Scientist: The surface this antibody Fv covers on profilin from Streptomycetaceae runs from a helix and its adjoining acidic loop across neighbouring strands.

The target sequence is: MSWEPSCEGIVQSTPGVDAVFLADLSGSLYGTSDAAHWHPSPQETKEIVQTVRDPEATPRLAVQGENYALTARQDDTVIGKKDDKAIVAVATNKIVIVARVDENAAPQALRKLQTYAAENAS

The starting binder is: VH: EVQLVQSGAEVKKPGESLKISCKGSGYSSTEGRMGWVRQMPGKGLEWMGIINMDLDYTRYSPSFQGQVTISADKSITTAYLQWSSLKASDTAMYYCARRLRRGINTFDYWGQGTLVTVSS VL: DIVMTQTPLSSPVTLGQPASISCRSSQSLEMELGEIFLSWLQQRPGQPPRLLIYKGSNRFSGVPDRFSGSGAGTDFTLKISRVEAEDVGVYYCMQNLQVPTTFGGGTKVEIK

Numbering is sequential along each chain, and binder residues are marked VH or VL. How are mutations judged?

Colleague: Structures and outcomes alike come from computation, not from an assay. Each design is compared with the running best, initially the starting binder.

Scientist: The first design has VH N52->H and VH R59->S. The asparagine grazes target R53 and D54, and the arginine hydrogen-bonds to the backbone of target E56. Does the pair favour or disfavour binding?

Colleague: It strongly disfavours predicted binding, so the start stays. No reliable pose emerges. Losing a positive charge beside the acidic loop may matter, but the two effects can't be separated.

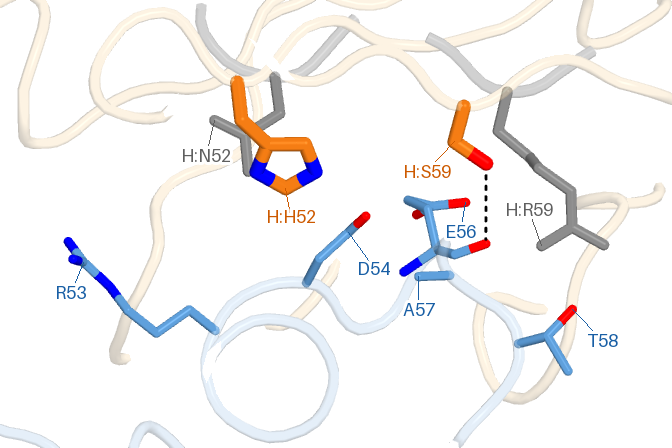
VH R59->S and VH N52->H near target R53, D54 and E56, with old side chains gray, new ones orange and target residues blue. Dashes in these pictures mark polar contacts in a single prediction; only those that persist from model to model count as bonds in the text.

Scientist: VH D54 forms a salt bridge with target R53. VL E32 forms one with target K81, rests against target T71 and shares a backbone hydrogen bond with it. With VH D54->E and VL E32->L, does the binder hold on as well?

Colleague: No, it is predicted to hold far less well, and both are dropped. Its placement is uncertain, but leucine cannot pair with the charge of target K81, a plausible cost.

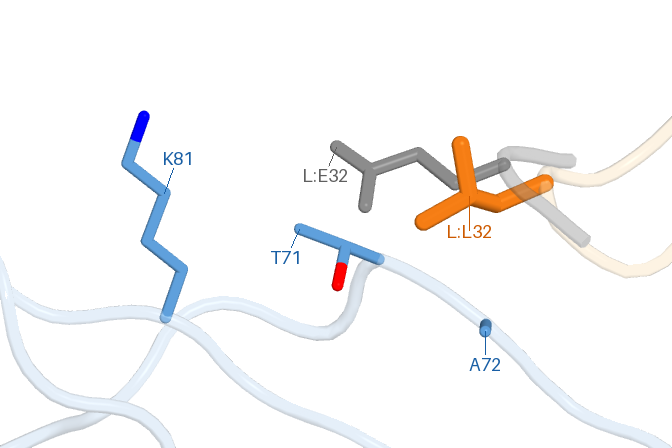
VL E32->L beside target T71, A72 and K81.

Scientist: VL E32->D shortens that same partner of target T71 and K81, while VL T101->Y replaces a residue with no lasting contact. Could they cost some grip?

Colleague: No, the modelled grip tightens, and this becomes the running best. Aspartate keeps the glutamate's contacts. Tyrosine lies against target E56 and hydrogen-bonds to it, and VH R59 now presses on that residue too. Enclosing target E56 more fully may explain the pair's gain.

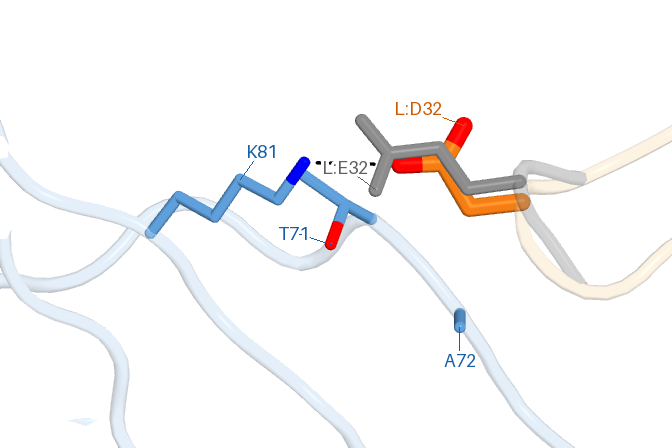
VL E32->D beside target T71, A72 and K81.

Scientist: What do VH I50->Y and VL D32->Y do for binding? The isoleucine sits against target E56, and the aspartate holds target T71 and K81.

Colleague: They heavily disfavour it in the prediction, and neither is kept. There is no trustworthy pose to inspect. Bulky rings might crowd either site, and the charge facing target K81 is gone.

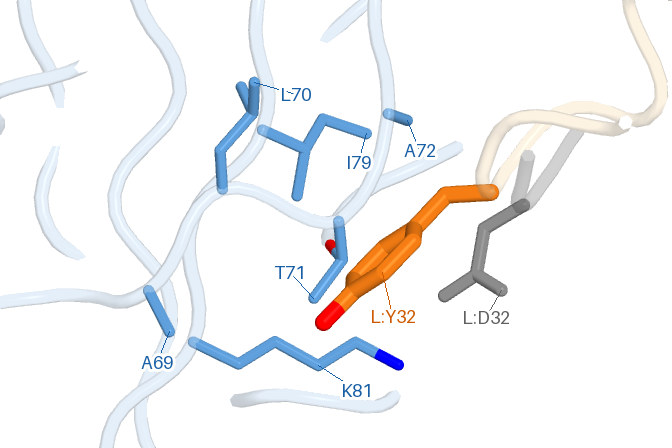
VL D32->Y laid onto the earlier design's pose, near target T71, I79 and K81.

Scientist: In the running best, VH Y57 in CDR-H2 leans on target D54 and A57. Does the VH Y57->T variant hold on as well?

Colleague: Yes, and even better by prediction, so it is carried forward. Threonine hydrogen-bonds to target D54. VH L55 now meets target R53, while VH R59 trades its backbone bond to target E56 for a salt bridge with target D54 and contact with target A57. VL M31 loses target R73. The smaller side chain probably lets CDR-H2 settle against the acidic loop.

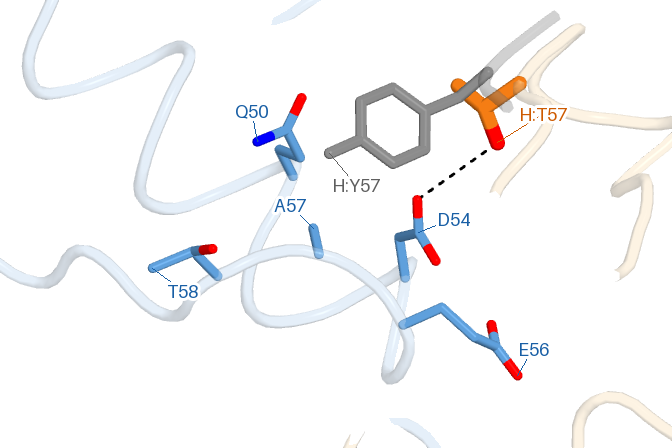
VH Y57->T near target Q50, D54 and A57.

Scientist: VH R102 touches target D75 and forms a salt bridge with target D76, while VL Y101 bonds to target E56. Could VH R102->K with VL Y101->I loosen the grip?

Colleague: Yes, the computed grip loosens, and the running best stands. Lysine preserves the salt bridge, though with less packing on target D76, and isoleucine makes no stable contact. Losing the tyrosine's ring and hydroxyl seems the likelier cause.

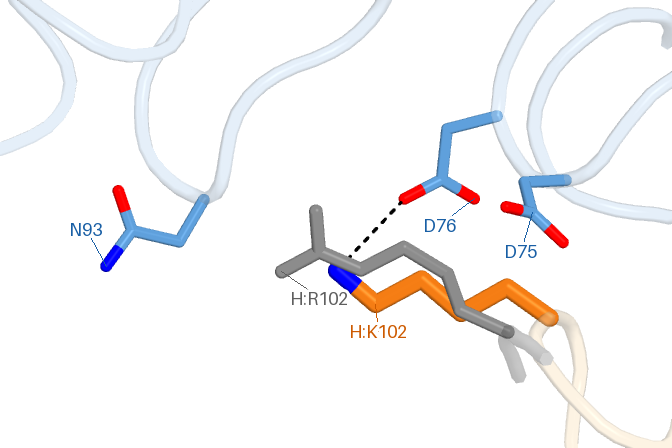
VH R102->K near target D75, D76 and N93.

Scientist: Take VH R59->D with VL M31->Q. The arginine pairs with target D54 and touches target E56 and A57, and the methionine lies along target L70, T71 and A72. Favourable or unfavourable?

Colleague: Very unfavourable for predicted binding, so both are discarded. Aspartate puts a negative charge near target D54 and E56. Glutamine hydrogen-bonds to the backbone of target R73 but keeps only target A72 of the old packing. Repulsion and poorer coverage of the strand could both contribute.

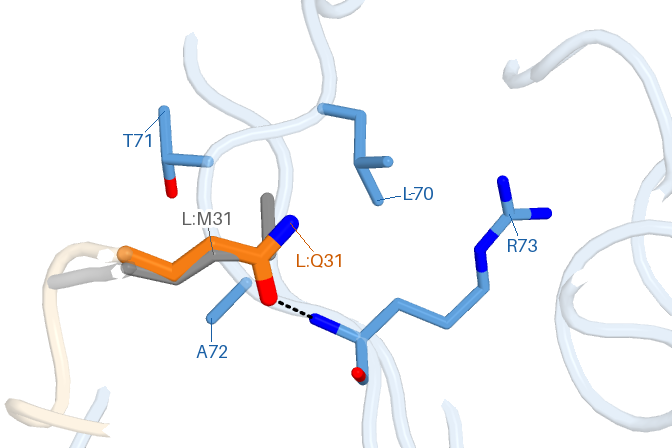
VL M31->Q along target L70, T71, A72 and R73.

Scientist: VH E31 has no regular partner, and VL D32 engages target T71 and K81. Does a design with VH E31->D and VL D32->E hold on as before?

Colleague: Yes, about as well in the model, so the running best is unchanged. VH D31 has no regular partner either, VL E32 makes the same contacts as aspartate, and VL M31 regains target R73. Either acid seems able to serve target K81.

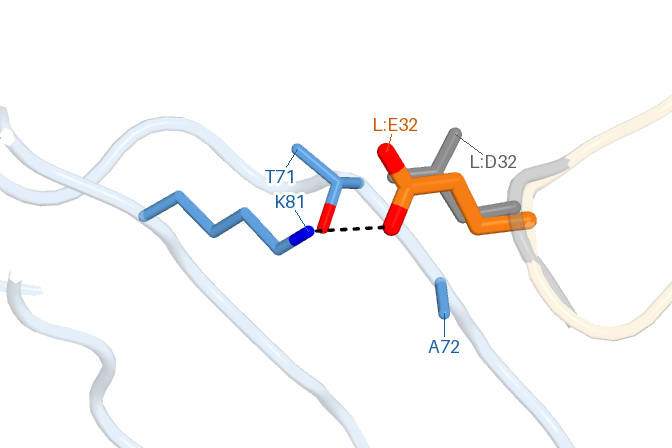
VL D32->E beside target T71, A72 and K81.

Scientist: Could VH S29->F in CDR-H1 and VH L100->P in CDR-H3 cost any grip? Neither original residue consistently touches the target.

Colleague: No, the expected grip stays about as before, and the pair isn't adopted. Neither replacement engages the target, which probably explains why such different side chains are tolerated.

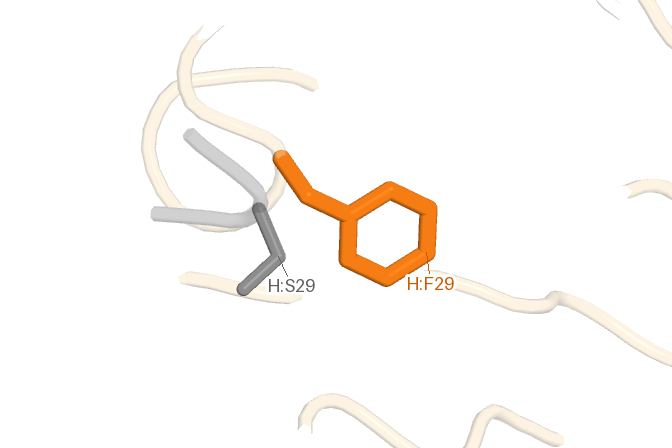
VH S29->F, with no target residue close enough to draw.

Scientist: Does VH R102->K alone favour binding, where the arginine lies against target D75 and D76 and pairs with the latter?

Colleague: It neither favours nor disfavours predicted binding, so arginine stays. Lysine keeps both contacts and the salt bridge, and VL M31 picks up target R73. That points to VL Y101->I as the source of the earlier loss.

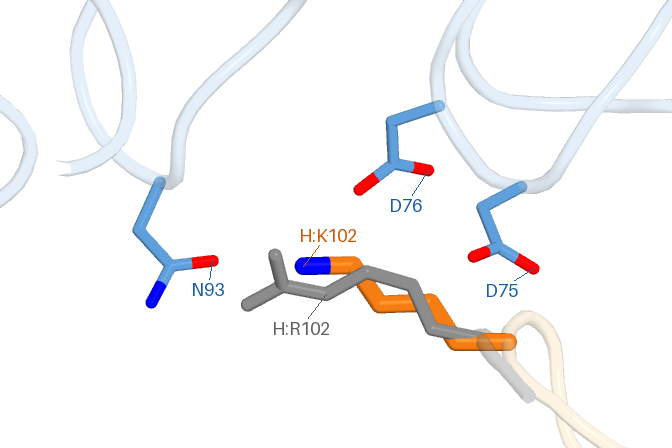
VH R102->K beside target D75, D76 and N93.

Scientist: VH T57 hydrogen-bonds to target D54, and VH L100 has no steady partner. With VH T57->R and VH L100->P, does the binder still hold on as well?

Colleague: Yes, it is predicted to hold better, and both enter the running best. Arginine forms a salt bridge with target D54 and reaches target Q50 on the helix, touching it and making a hydrogen bond. Proline makes no lasting contact. The long, positive side chain is a plausible reason, though proline could influence loop shape.

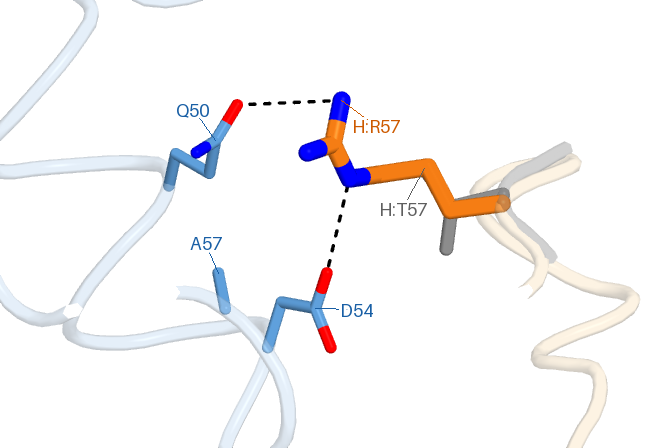
VH T57->R near target Q50, D54 and A57.

Scientist: VH R59 now just rests on target E56, while VL L33 nestles against target A72, I79 and P107. Could VH R59->N and VL L33->F weaken the grip?

Colleague: No, the modelled grip is much the same, and neither is taken up. Both replacements keep those contacts, and VL M31 adds target R73. The nonpolar patch apparently accepts a ring, and the charge of VH R59 may be dispensable once VH R57 pairs with target D54.

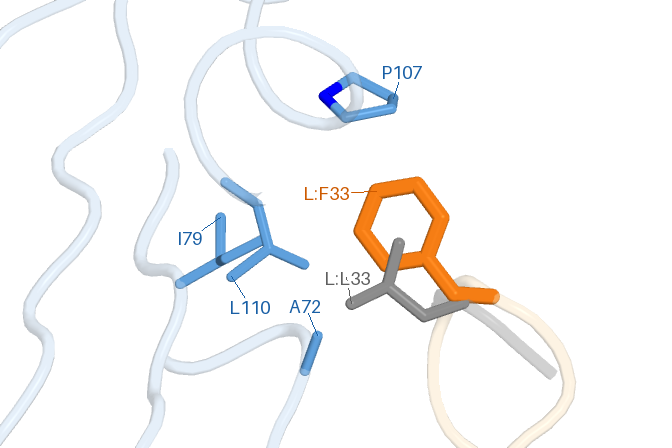
VL L33->F among target A72, I79, P107 and L110.

Scientist: And VL L33->T alone, replacing the leucine on target A72, I79 and P107? Does that help or hinder binding?

Colleague: It greatly hinders predicted binding, so leucine stays. Threonine reaches only target A72. It is probably too short and polar for a patch that both leucine and phenylalanine cover.

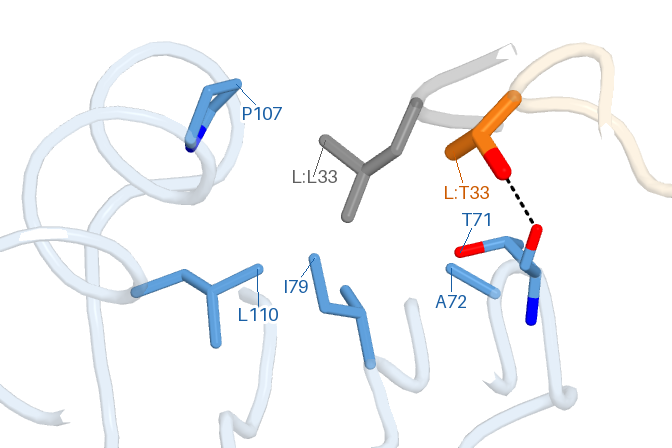
VL L33->T near target A72, I79 and P107.

Scientist: VH R101 forms a salt bridge with target D76 and a hydrogen bond with target N93, and VL D32 meets target T71 and K81. Does the hold survive VH R101->Y with VL D32->E?

Colleague: Yes, the computed hold is about equal, leaving the running best in place. Tyrosine only brushes target R53 and D75, glutamate preserves the aspartate's contacts, and VL L33 shifts from target P107 to L110. The contacts don't explain why losing the arginine's bonds costs so little.

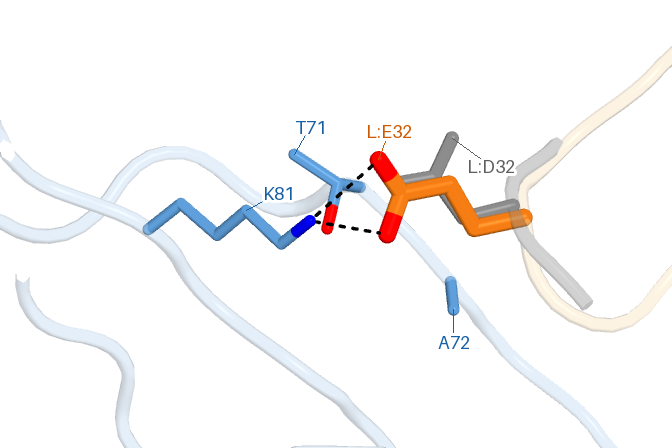
VL D32->E near target T71, A72 and K81.

Scientist: Could VH R57->T with VH R102->K cost some grip? The first arginine bonds to target Q50 and D54, and the second engages target D75 and D76.

Colleague: No, the predicted grip stays roughly level, and both arginines remain. Threonine hydrogen-bonds to target D54, while lysine touches only target D75. The lost salt bridges would suggest a cost, so the earlier gain can't be assigned confidently to VH R57 alone.

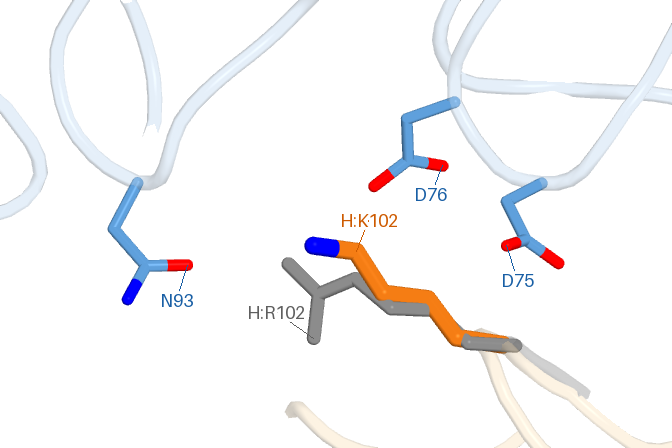
VH R102->K alongside target D75, D76 and N93.

Scientist: VH D54->E by itself lengthens the acid paired with target R53. Does it favour or disfavour binding?

Colleague: Neither, in the prediction, so aspartate stays. Glutamate keeps the salt bridge. This suggests that VL E32->L drives the large loss when the two come together, although the background differs.

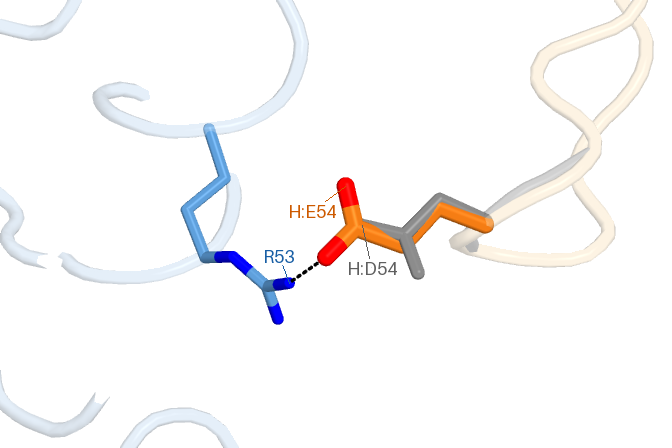
VH D54->E beside target R53.

Scientist: Which design is best overall?

Colleague: The one carrying VH Y57->R, VH L100->P, VL E32->D and VL T101->Y. Its predicted binding is far better than the start's, and its interface is modelled with confidence.

Its sequence is: VH: EVQLVQSGAEVKKPGESLKISCKGSGYSSTEGRMGWVRQMPGKGLEWMGIINMDLDRTRYSPSFQGQVTISADKSITTAYLQWSSLKASDTAMYYCARRPRRGINTFDYWGQGTLVTVSS VL: DIVMTQTPLSSPVTLGQPASISCRSSQSLEMDLGEIFLSWLQQRPGQPPRLLIYKGSNRFSGVPDRFSGSGAGTDFTLKISRVEAEDVGVYYCMQNLQVPYTFGGGTKVEIK

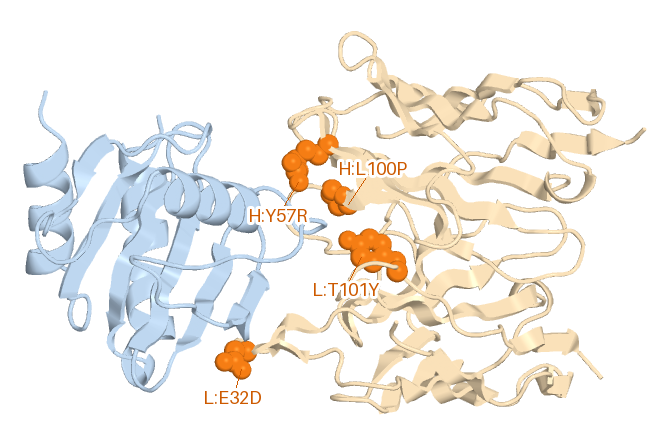
The whole final complex, with the target pale blue, the binder pale orange and side chains that differ from the start as orange spheres.

Scientist: What does this target want from a binder?

Colleague: The predictions favour surrounding target E56, with salt bridges from VH R33 and VH R99, a hydrogen-bonding ring at VL Y101, and packing from VH I50, VH R59 and VL V99. At VH 57, they prefer threonine or arginine, which bond to target D54, over tyrosine. Either acid at VH 54 suits target R53.

On the strands, they favour an acid at VL 32 facing target K81 and a large nonpolar side chain at VL 33 over target A72 and I79, with VL M31 lying alongside. VH R101 and VH R102 pair with target D76 but tolerate the replacements tried.

The predictions argue most directly against a small polar residue at VL 33. From paired mutations, and so less certainly, they also argue against removing the acid at VL 32 or the tyrosine at VL 101, and against placing an acid at VH 59 beside the target's acidic loop.